Engineer: The target is the Ras-associating domain of mouse afadin: FHGVMRFYFQDKAAGNFATKCIRVSSTATTQDVIETLAEKFRPDMRMLSSPKYSLYEVHVSGERRLDIDEKPLVVQLNWNKDDREGRFVLKNEND

The starting antibody Fv, numbered sequentially along each chain, is: VH: QITLKESGPTLVKPTQTLTLTCTFSGFPQLTEYERISWIRQPPGKALEWLASIDIDDGKYYNPSLKSRLTVTKDTSKNQVVLTMTNMDPVDTATYYCARRDFGTVAYWGQGTLVTVSS VL: DIQMTQSPSSLSTSVGDRVTITCRASQDIDENFAWYQQKPGKAPKLLIYDADILRSGVASRFSGSGSGTDFTFTISSLQPEDVATYFCQQSGAYPPTFGQGTKLEIK

Here is the predicted structure of the unmutated complex.
């Protein structure tokens, strides 16, 4: 099955985070999602040498980096129903 | 509870430097997702973002005002300080301290009206 | 800078009516967009972030929609406590900018 997921990444130029929604398969891995997000959020960065991204789930209680073989849509479905503040954040690790 | 409170002068003469202090509580320190920001609103006009400061002492300024603005923080006092040079009557506004979470302004102080006149 | 153009500038309508306010960005900002409520003499209050997400604790009669350049704010059934100025904000480009507001009154 598929779901719509919302992802955030930091826009340092504005001191802001940008967000986009994408449709994600329940079988898509973290690596699949990162590849899709890199294309959608930063198509200009595909021309840069080797940006490395990681995907995090961020909650009021803390954050966790997803392993590359996890399935982010399944992770989201397992969040506590009362957690309206949970977010997925794409981070550029090349700094 | 998260609170922010602005303090400083309410009347400033033209050409003087405005210094405002934001004292905040209810969060022990910023995360990388949060910024303390200064935003002003002239009477009857739109809000204008002035400056922000992040956990890593990164400073961000509105380009149209950058030469006049300085933002600093003192984490030991839970304070952020805005300095704005060469004040003019057009700078008369309510000045807000605020916390931006993921790009949106989630928490606002009560604001302080600063009047610039002779 | 990205200009945010709100429409209408003011609106007077009856309790129970549906209210619609629009905001147009001069450039594509995806969903990097928020709506605020401001009552006279008070600080703004965030109602909706990321174009369509209702902030926790905000009444369900408020909603937002849109992506790109055109955004809509709706109150499904106007209540007396909703008298305020409403304004939009973009955070998709530097610097973040605000609309000039829509003043909402009750007839």
């Amino acid at each position: 099955f598929h779901g719509v997921m919302r992802f955030y990444f930091q826009d340092k130029a504005a001191g802001n985070f940008a967000t986009k929604c994408i449709r994600v398969s329940s079988t898509a891995t973290t690596q699949d999602v990162i590849e899709t997000l890199a294309e959608k959020f930063r198509p200009d960065m595909r021309m840069l040498s080797s940006p490395k991204y990681s995907l995090y789930e961020v909650h009021v209680s803390g954050e966790r980096r997803l392993d590359i073989d996890e399935k982010p849509l399944v992770v989201q479905l397992n969040w506590n129903k009362d957690d309206r503040e949970g977010r997925f954040v794409l981070k550029n690790e090349n700094d | 509870q998260i609170t922010l409170k602005e303090s400083g002068p309410t009347l400033v003469k033209p050409t003087q430097t405005l210094t405002l202090t934001c004292t905040f509580s209810g969060f022990p320190q910023l995360t990388e997702y949060e910024r303390i920001s200064w935003i002003r609103q002239p009477p009857g006009k739109a809000l204008e973002w002035l400056a922000s400061i992040d956990i890593d002492d990164g400073k961000y300024y509105n380009p149209s005002l950058k030469s006049r603005l300085t933002v600093t923080k003192d984490t030991s006092k839970n304070q952020v300080v805005l300095t704005m040079t060469n004040m003019d009557p057009v700078d008369t506004a309510t000045y807000y301290c605020a916390r931006r979470d993921f790009g949106t302004v989630a928490y606002w102080g009560q604001g302080t009206l600063v009047t610039v006149s002779s | 800078d990205i200009q945010m153009t709100q429409s209408p500038s003011s609106l007077s309508t009856s309790v129970g009516d549906r209210v619609t306010i629009t905001c147009r960005a001069s450039q594509d900002i995806d969903e990097n967009f928020a709506w605020y409520q401001q009552k006279p003499g008070k600080a703004p209050k965030l109602l909706i972030y990321d174009a369509d997400i209702l902030r926790s604790g905000v009444a369900s009669r408020f909603s937002g929609s849109g992506s790109g350049t055109d955004f809509t704010f709706t109150i499904s059934s106007l209540q007396p406590e909703d008298v305020a100025t409403y304004f939009c904000q973009q955070s998709g480009a530097y610097p973040p900018t605000f609309g000039q507001g829509t003043k909402l009154e009750i007839k």

Analyst: All structures, and all verdicts on whether binding rises, falls or holds, are computed rather than measured.

Engineer: The first trial makes R to E at heavy position 100, in CDR-H3, and N to Q at light position 32, in CDR-L1. What happens?

Analyst: Predicted affinity is higher, and this design becomes the incumbent. Heavy R100 hydrogen-bonds to target N16, whereas E100 has no lasting contact. Light N32 lies against target A18 and bonds to the T19 backbone; the longer glutamine bonds to the F17 backbone and lies along A18 and T19. Light G92 also gains a backbone hydrogen bond to target N16. The extra reach may help, but neither substitution is tested alone.

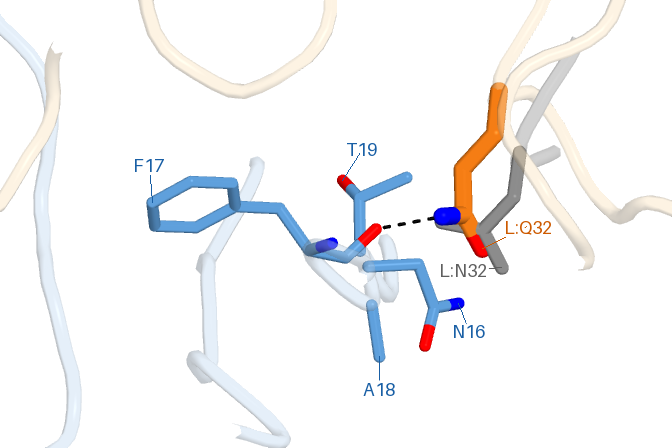
Light N to Q at position 32, with the old side chain gray, the new one orange, and target N16, F17, A18 and T19 blue. Here and below, any dashes link polar atoms that lie close in one sampled model; only those that persist from model to model count as bonds in the text.

Engineer: What about G to K at light position 92 and P to F at light position 96, both in CDR-L3?

Analyst: Predicted affinity is about the same, so the incumbent stays. Light 92 bonds to target N16 through its backbone, which lysine does as glycine did. Light F96 meets N16 where proline made no stable contact, but heavy F102 loses touch with target Y8. Gains and losses may cancel.

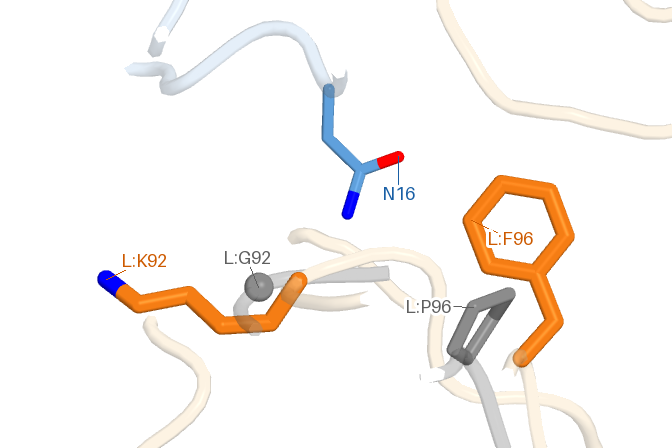
Light G to K at position 92 and P to F at position 96, with target N16.

Engineer: And Y to F at heavy position 33 in CDR-H1, Q to L at light position 32, and Y to Q at light framework position 49?

Analyst: The predicted effect is negative. Without its hydroxyl, heavy 33 loses hydrogen bonds to target E63 and K91. Light L32 adds nonpolar contact but cannot bond to the target F17 backbone, and light Q49 only grazes target E85, where the tyrosine rested. Lost hydrogen bonding is a plausible cause, though the blame cannot be divided.

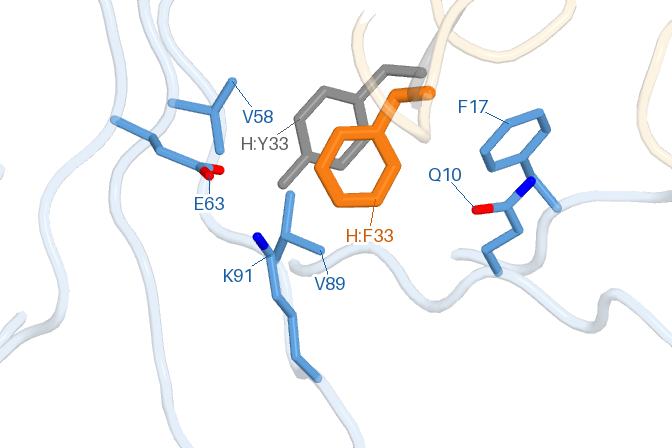
Heavy Y to F at position 33, among target Q10, F17, V58, E63, V89 and K91.

Engineer: How does F to D at heavy position 102 in CDR-H3 fare, with D to N at light position 50 in CDR-L2?

Analyst: Predicted affinity is far lower. In the incumbent, heavy F102 sits against target Y8, F17, V58, R87 and V89, while light D50 hydrogen-bonds to target R6 and Y8. The variant cannot be placed reliably, so its contacts are unknown. A carboxylate probably suits that largely hydrophobic patch poorly, and removing a negative charge beside target R6 may also cost.

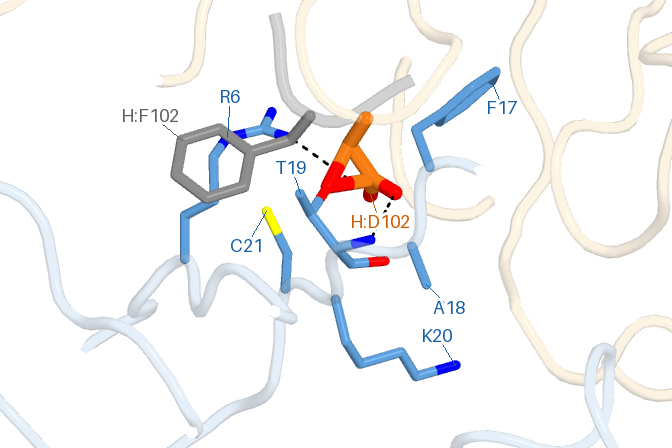
Heavy F to D at position 102, with the old binder laid onto the new pose and target R6 and F17 through C21 drawn.

Engineer: What follows from R to H at light position 55 and S to T at light position 56, in CDR-L2?

Analyst: The pair lowers predicted affinity. Light 55 only brushes target E85 either way, while the backbone hydrogen bond from light S56 to E85 disappears with threonine. Farther off, heavy Y33 loses its contact with target F17, and light Q32 its bond to that backbone, which suggests a shift in the overall fit.

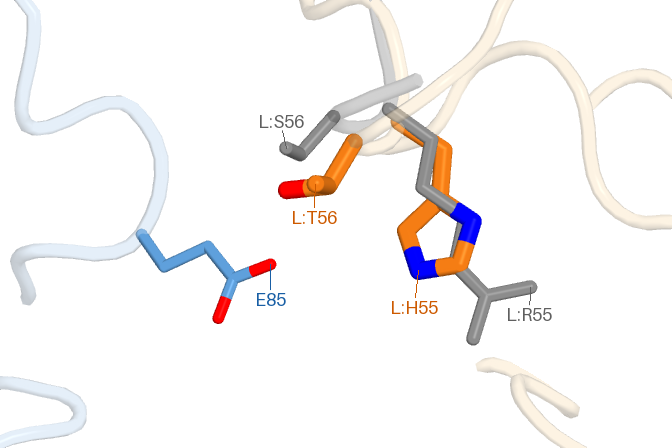
Light R to H at position 55 and S to T at position 56 near target E85, with the old binder laid onto the new pose.

Engineer: Next is Q to W at light position 32, with I to R at light position 53 in CDR-L2.

Analyst: Here the predicted effect is negative. Tryptophan covers target F17, A18 and T19 but lacks glutamine's bond to the backbone. Light R53 keeps isoleucine's contact with target R6 and adds hydrogen bonds to Y8 and the R84 and G86 backbones, yet it brings positive charge near target R6 and R87. Repulsion, the lost bond or both may outweigh the additions.

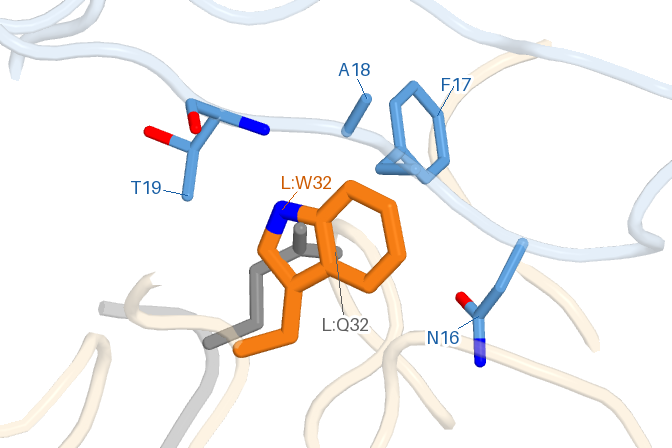
Light Q to W at position 32, beside target N16 through T19.

Engineer: What of Y to L at light position 94 and P to F at light position 96, in CDR-L3?

Analyst: Predicted affinity rises, and both substitutions enter the incumbent. Light Y94 touches target G15 and N16, leucine touches only G15, and light 96 has no persistent contact before or after. The contacts do not explain this gain.

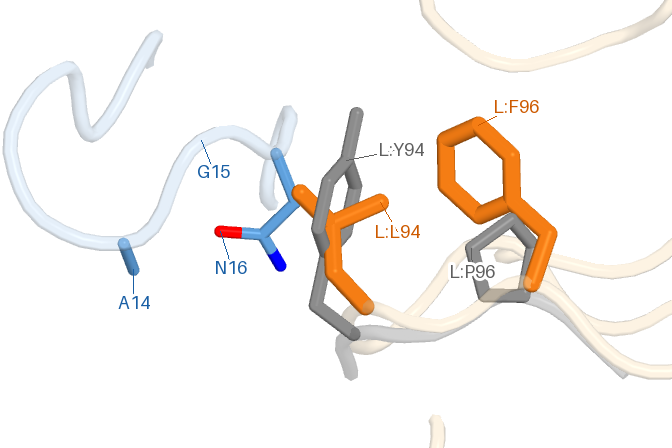
Light Y to L at position 94 and P to F at position 96, with target A14, G15 and N16.

Engineer: In the same loop, what do S to Y at light position 91 and A to R at light position 93 do?

Analyst: Their predicted effect is neutral, and neither is kept. Despite their size, the new side chains remain as peripheral as the old, with light 91 skimming target N16 and F17, and light 93 skimming N16.

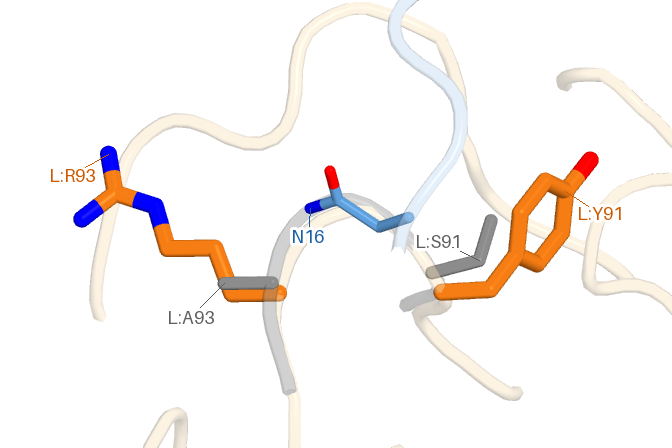
Light S to Y at position 91 and A to R at position 93, near target N16.

Engineer: Suppose the light chain takes D to G at position 30 in CDR-L1, Q to N at position 32 and S to Y at position 91.

Analyst: That gives lower predicted affinity. Glycine removes the salt bridge from light D30 to target K20. The incumbent's light Q32 bonds to the backbones of target F17 and T19, whereas the shorter asparagine keeps only the T19 bond and no longer rests against A18 and T19. Light 91 stays marginal, so the CDR-L1 substitutions are the likelier cause.

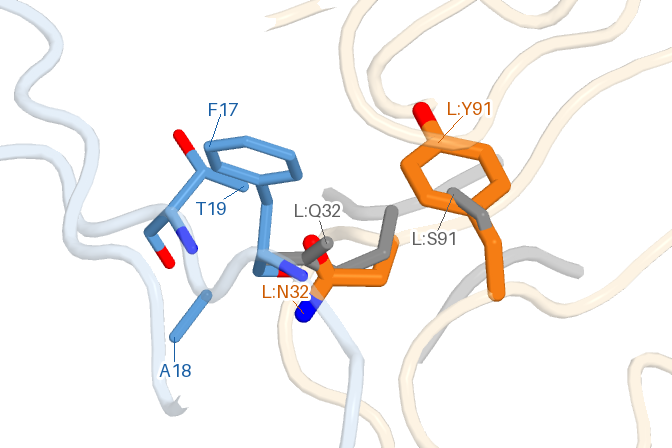
Light Q to N at position 32 and S to Y at position 91, with target F17, A18 and T19.

Engineer: And Y to E at heavy position 33, with L to M at light position 94?

Analyst: The predicted effect is strongly negative. Heavy E33 forms a salt bridge with target K91, but loses contact with V58 and puts negative charge beside E63, formerly a hydrogen-bond partner. Light M94 keeps target G15 and adds N16. Losing the ring and pairing like charges seems the likelier explanation, though the substitutions are not separated.

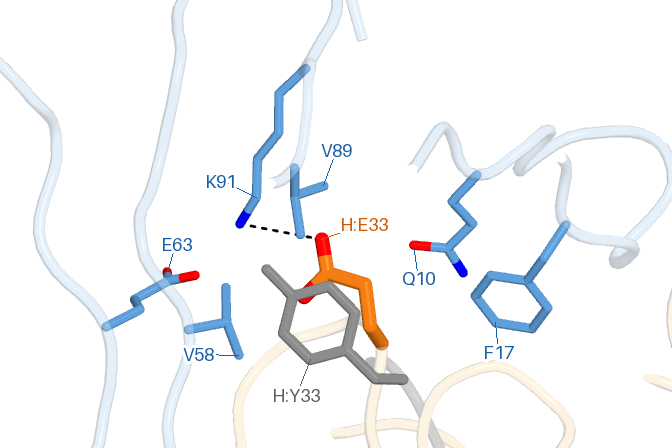
Heavy Y to E at position 33, among target Q10, F17, V58, E63, V89 and K91.

Engineer: What if Y to F at heavy position 60, in CDR-H2, joins S to Y at light position 91 and A to R at light position 93?

Analyst: Predicted affinity is essentially unchanged, and the incumbent stands. Either ring at heavy 60 leans on target G15, and the light positions again hardly reach the target. Since that light pair is neutral by itself, the heavy 60 hydroxyl appears dispensable.

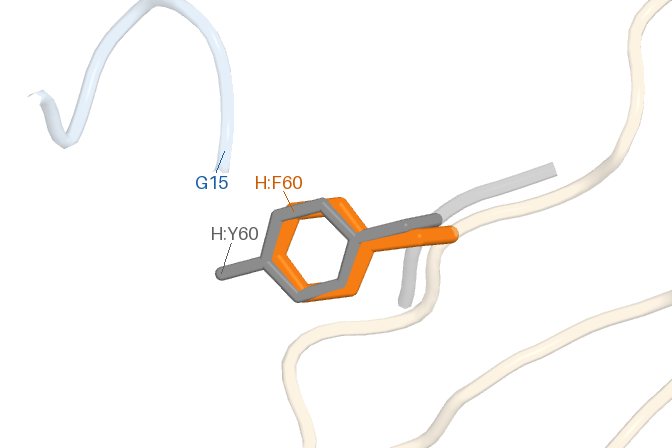
Heavy Y to F at position 60, beside target G15.

Engineer: How about E to Y at heavy position 32 and Y to F at heavy position 33, both in CDR-H1?

Analyst: Predicted affinity falls. Heavy Y32 lies against target K12 and K91 and removes a like charge near E63, but gives up the salt bridge to K91. Heavy F33 again lacks the hydrogen bonds to target E63 and K91, and here also leaves F17. The polar links to K91 seem worth more than what replaces them.

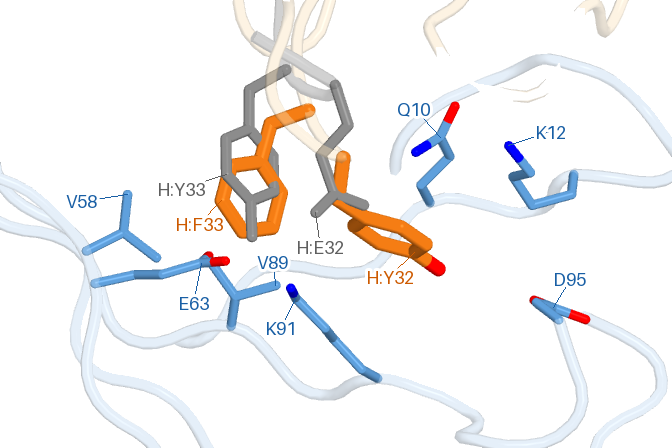
Heavy E to Y at position 32 and Y to F at position 33, with target residues including Q10, K12, E63 and K91.

Engineer: What comes of Q to E at light position 32 and L to Y at light position 94?

Analyst: They make predicted affinity much lower. Light E32 keeps the bond to the target T19 backbone but loses the one to F17, along with the close fit against A18 and T19. Glutamate has glutamine's length without its hydrogen-bond donor, which may be the trouble. Light Y94 also meets target G15 more loosely than leucine does, so both could contribute.

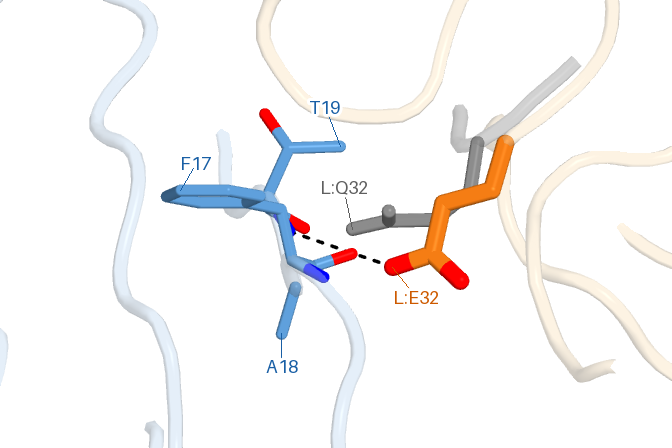
Light Q to E at position 32, beside target F17, A18 and T19.

Engineer: And R to H at heavy position 35 in CDR-H1, with E to M at light position 31 in CDR-L1?

Analyst: The predicted effect is neutral, so neither is carried forward. Histidine loses arginine's hydrogen bond to the target G15 backbone, while methionine settles against target R6, which glutamate only grazed. Heavy D54 and D56 gain salt bridges to target K12, perhaps offsetting the loss.

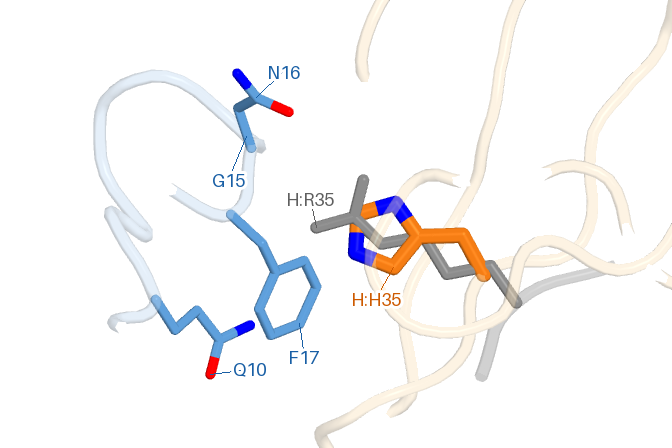
Heavy R to H at position 35, with target Q10, G15, N16 and F17.

Engineer: What happens when the light chain takes S to Y at position 91, G to K at position 92 and A to R at position 93?

Analyst: The predicted effect is positive, making this the incumbent. The backbone hydrogen bond to target N16 passes from light 92 to light 91, and light R93 now rests on target A14. Light L94 bonds backbone to backbone with A14, and light F96 and heavy F102 both engage N16, although light D30 loses its salt bridge to target K20.

The other two substitutions are neutral without lysine, so it makes the difference in this setting. Yet it scarcely contacts the target, and it brought no gain when paired earlier with light F96. Replacing the flexible glycine may reshape the loop in a way that depends on its neighbours.

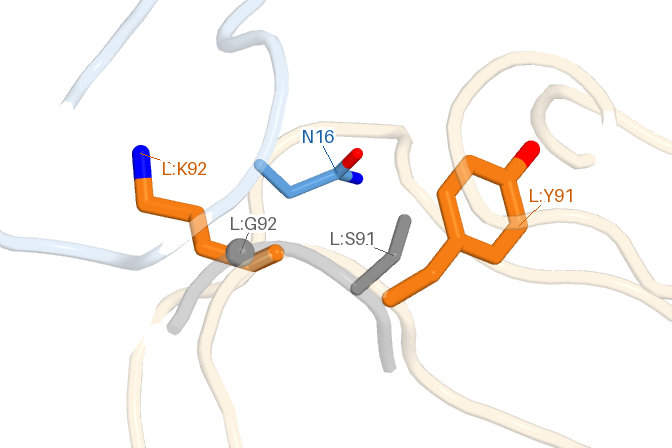
Light S to Y at position 91 and G to K at position 92, with target N16.

Engineer: Which design is best overall?

Analyst: This incumbent, with a confidently modelled interface and far higher predicted affinity than the start. It carries heavy E100 and light Q32, Y91, K92, R93, L94 and F96: VH: QITLKESGPTLVKPTQTLTLTCTFSGFPQLTEYERISWIRQPPGKALEWLASIDIDDGKYYNPSLKSRLTVTKDTSKNQVVLTMTNMDPVDTATYYCAREDFGTVAYWGQGTLVTVSS VL: DIQMTQSPSSLSTSVGDRVTITCRASQDIDEQFAWYQQKPGKAPKLLIYDADILRSGVASRFSGSGSGTDFTFTISSLQPEDVATYFCQQYKRLPFTFGQGTKLEIK

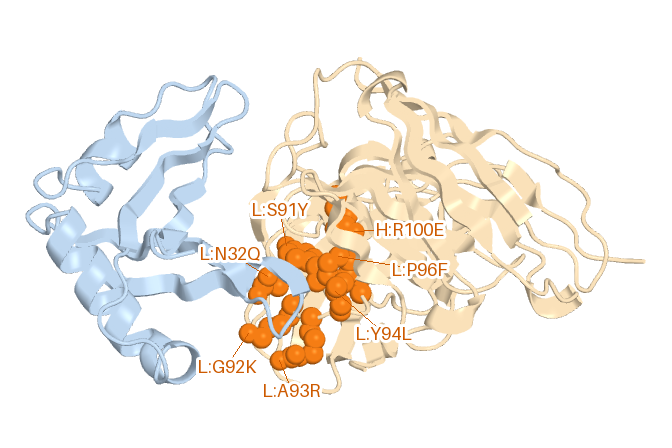
The final complex, with the target pale blue, the binder pale orange and side chains that differ from the start as orange spheres.

Engineer: What does this target want from a binder?

Analyst: The predictions favor aromatic side chains over the strands bearing target F17 and V89: phenylalanine at heavy 102, and tyrosine at heavy 33, whose hydroxyl reaches target E63 and K91. At light 32 they favor glutamine, an amide long enough to bond to the target F17 backbone. Acidic residues at heavy 32 and at light 31 and 50 pair with target K91 and R6, respectively. Light Y91, K92, R93, L94 and F96 are favored as a set, fitting CDR-L3 against target A14 through N16 partly by backbone hydrogen bonds.

The predictions disfavor acids in place of heavy Y33 or F102, removing the heavy Y33 hydroxyl, and shorter, acidic or hydrophobic replacements for light Q32. Positive charge near target R6 and R87 is also suspect. Because the substitutions come in groups, these preferences for single positions remain inferences.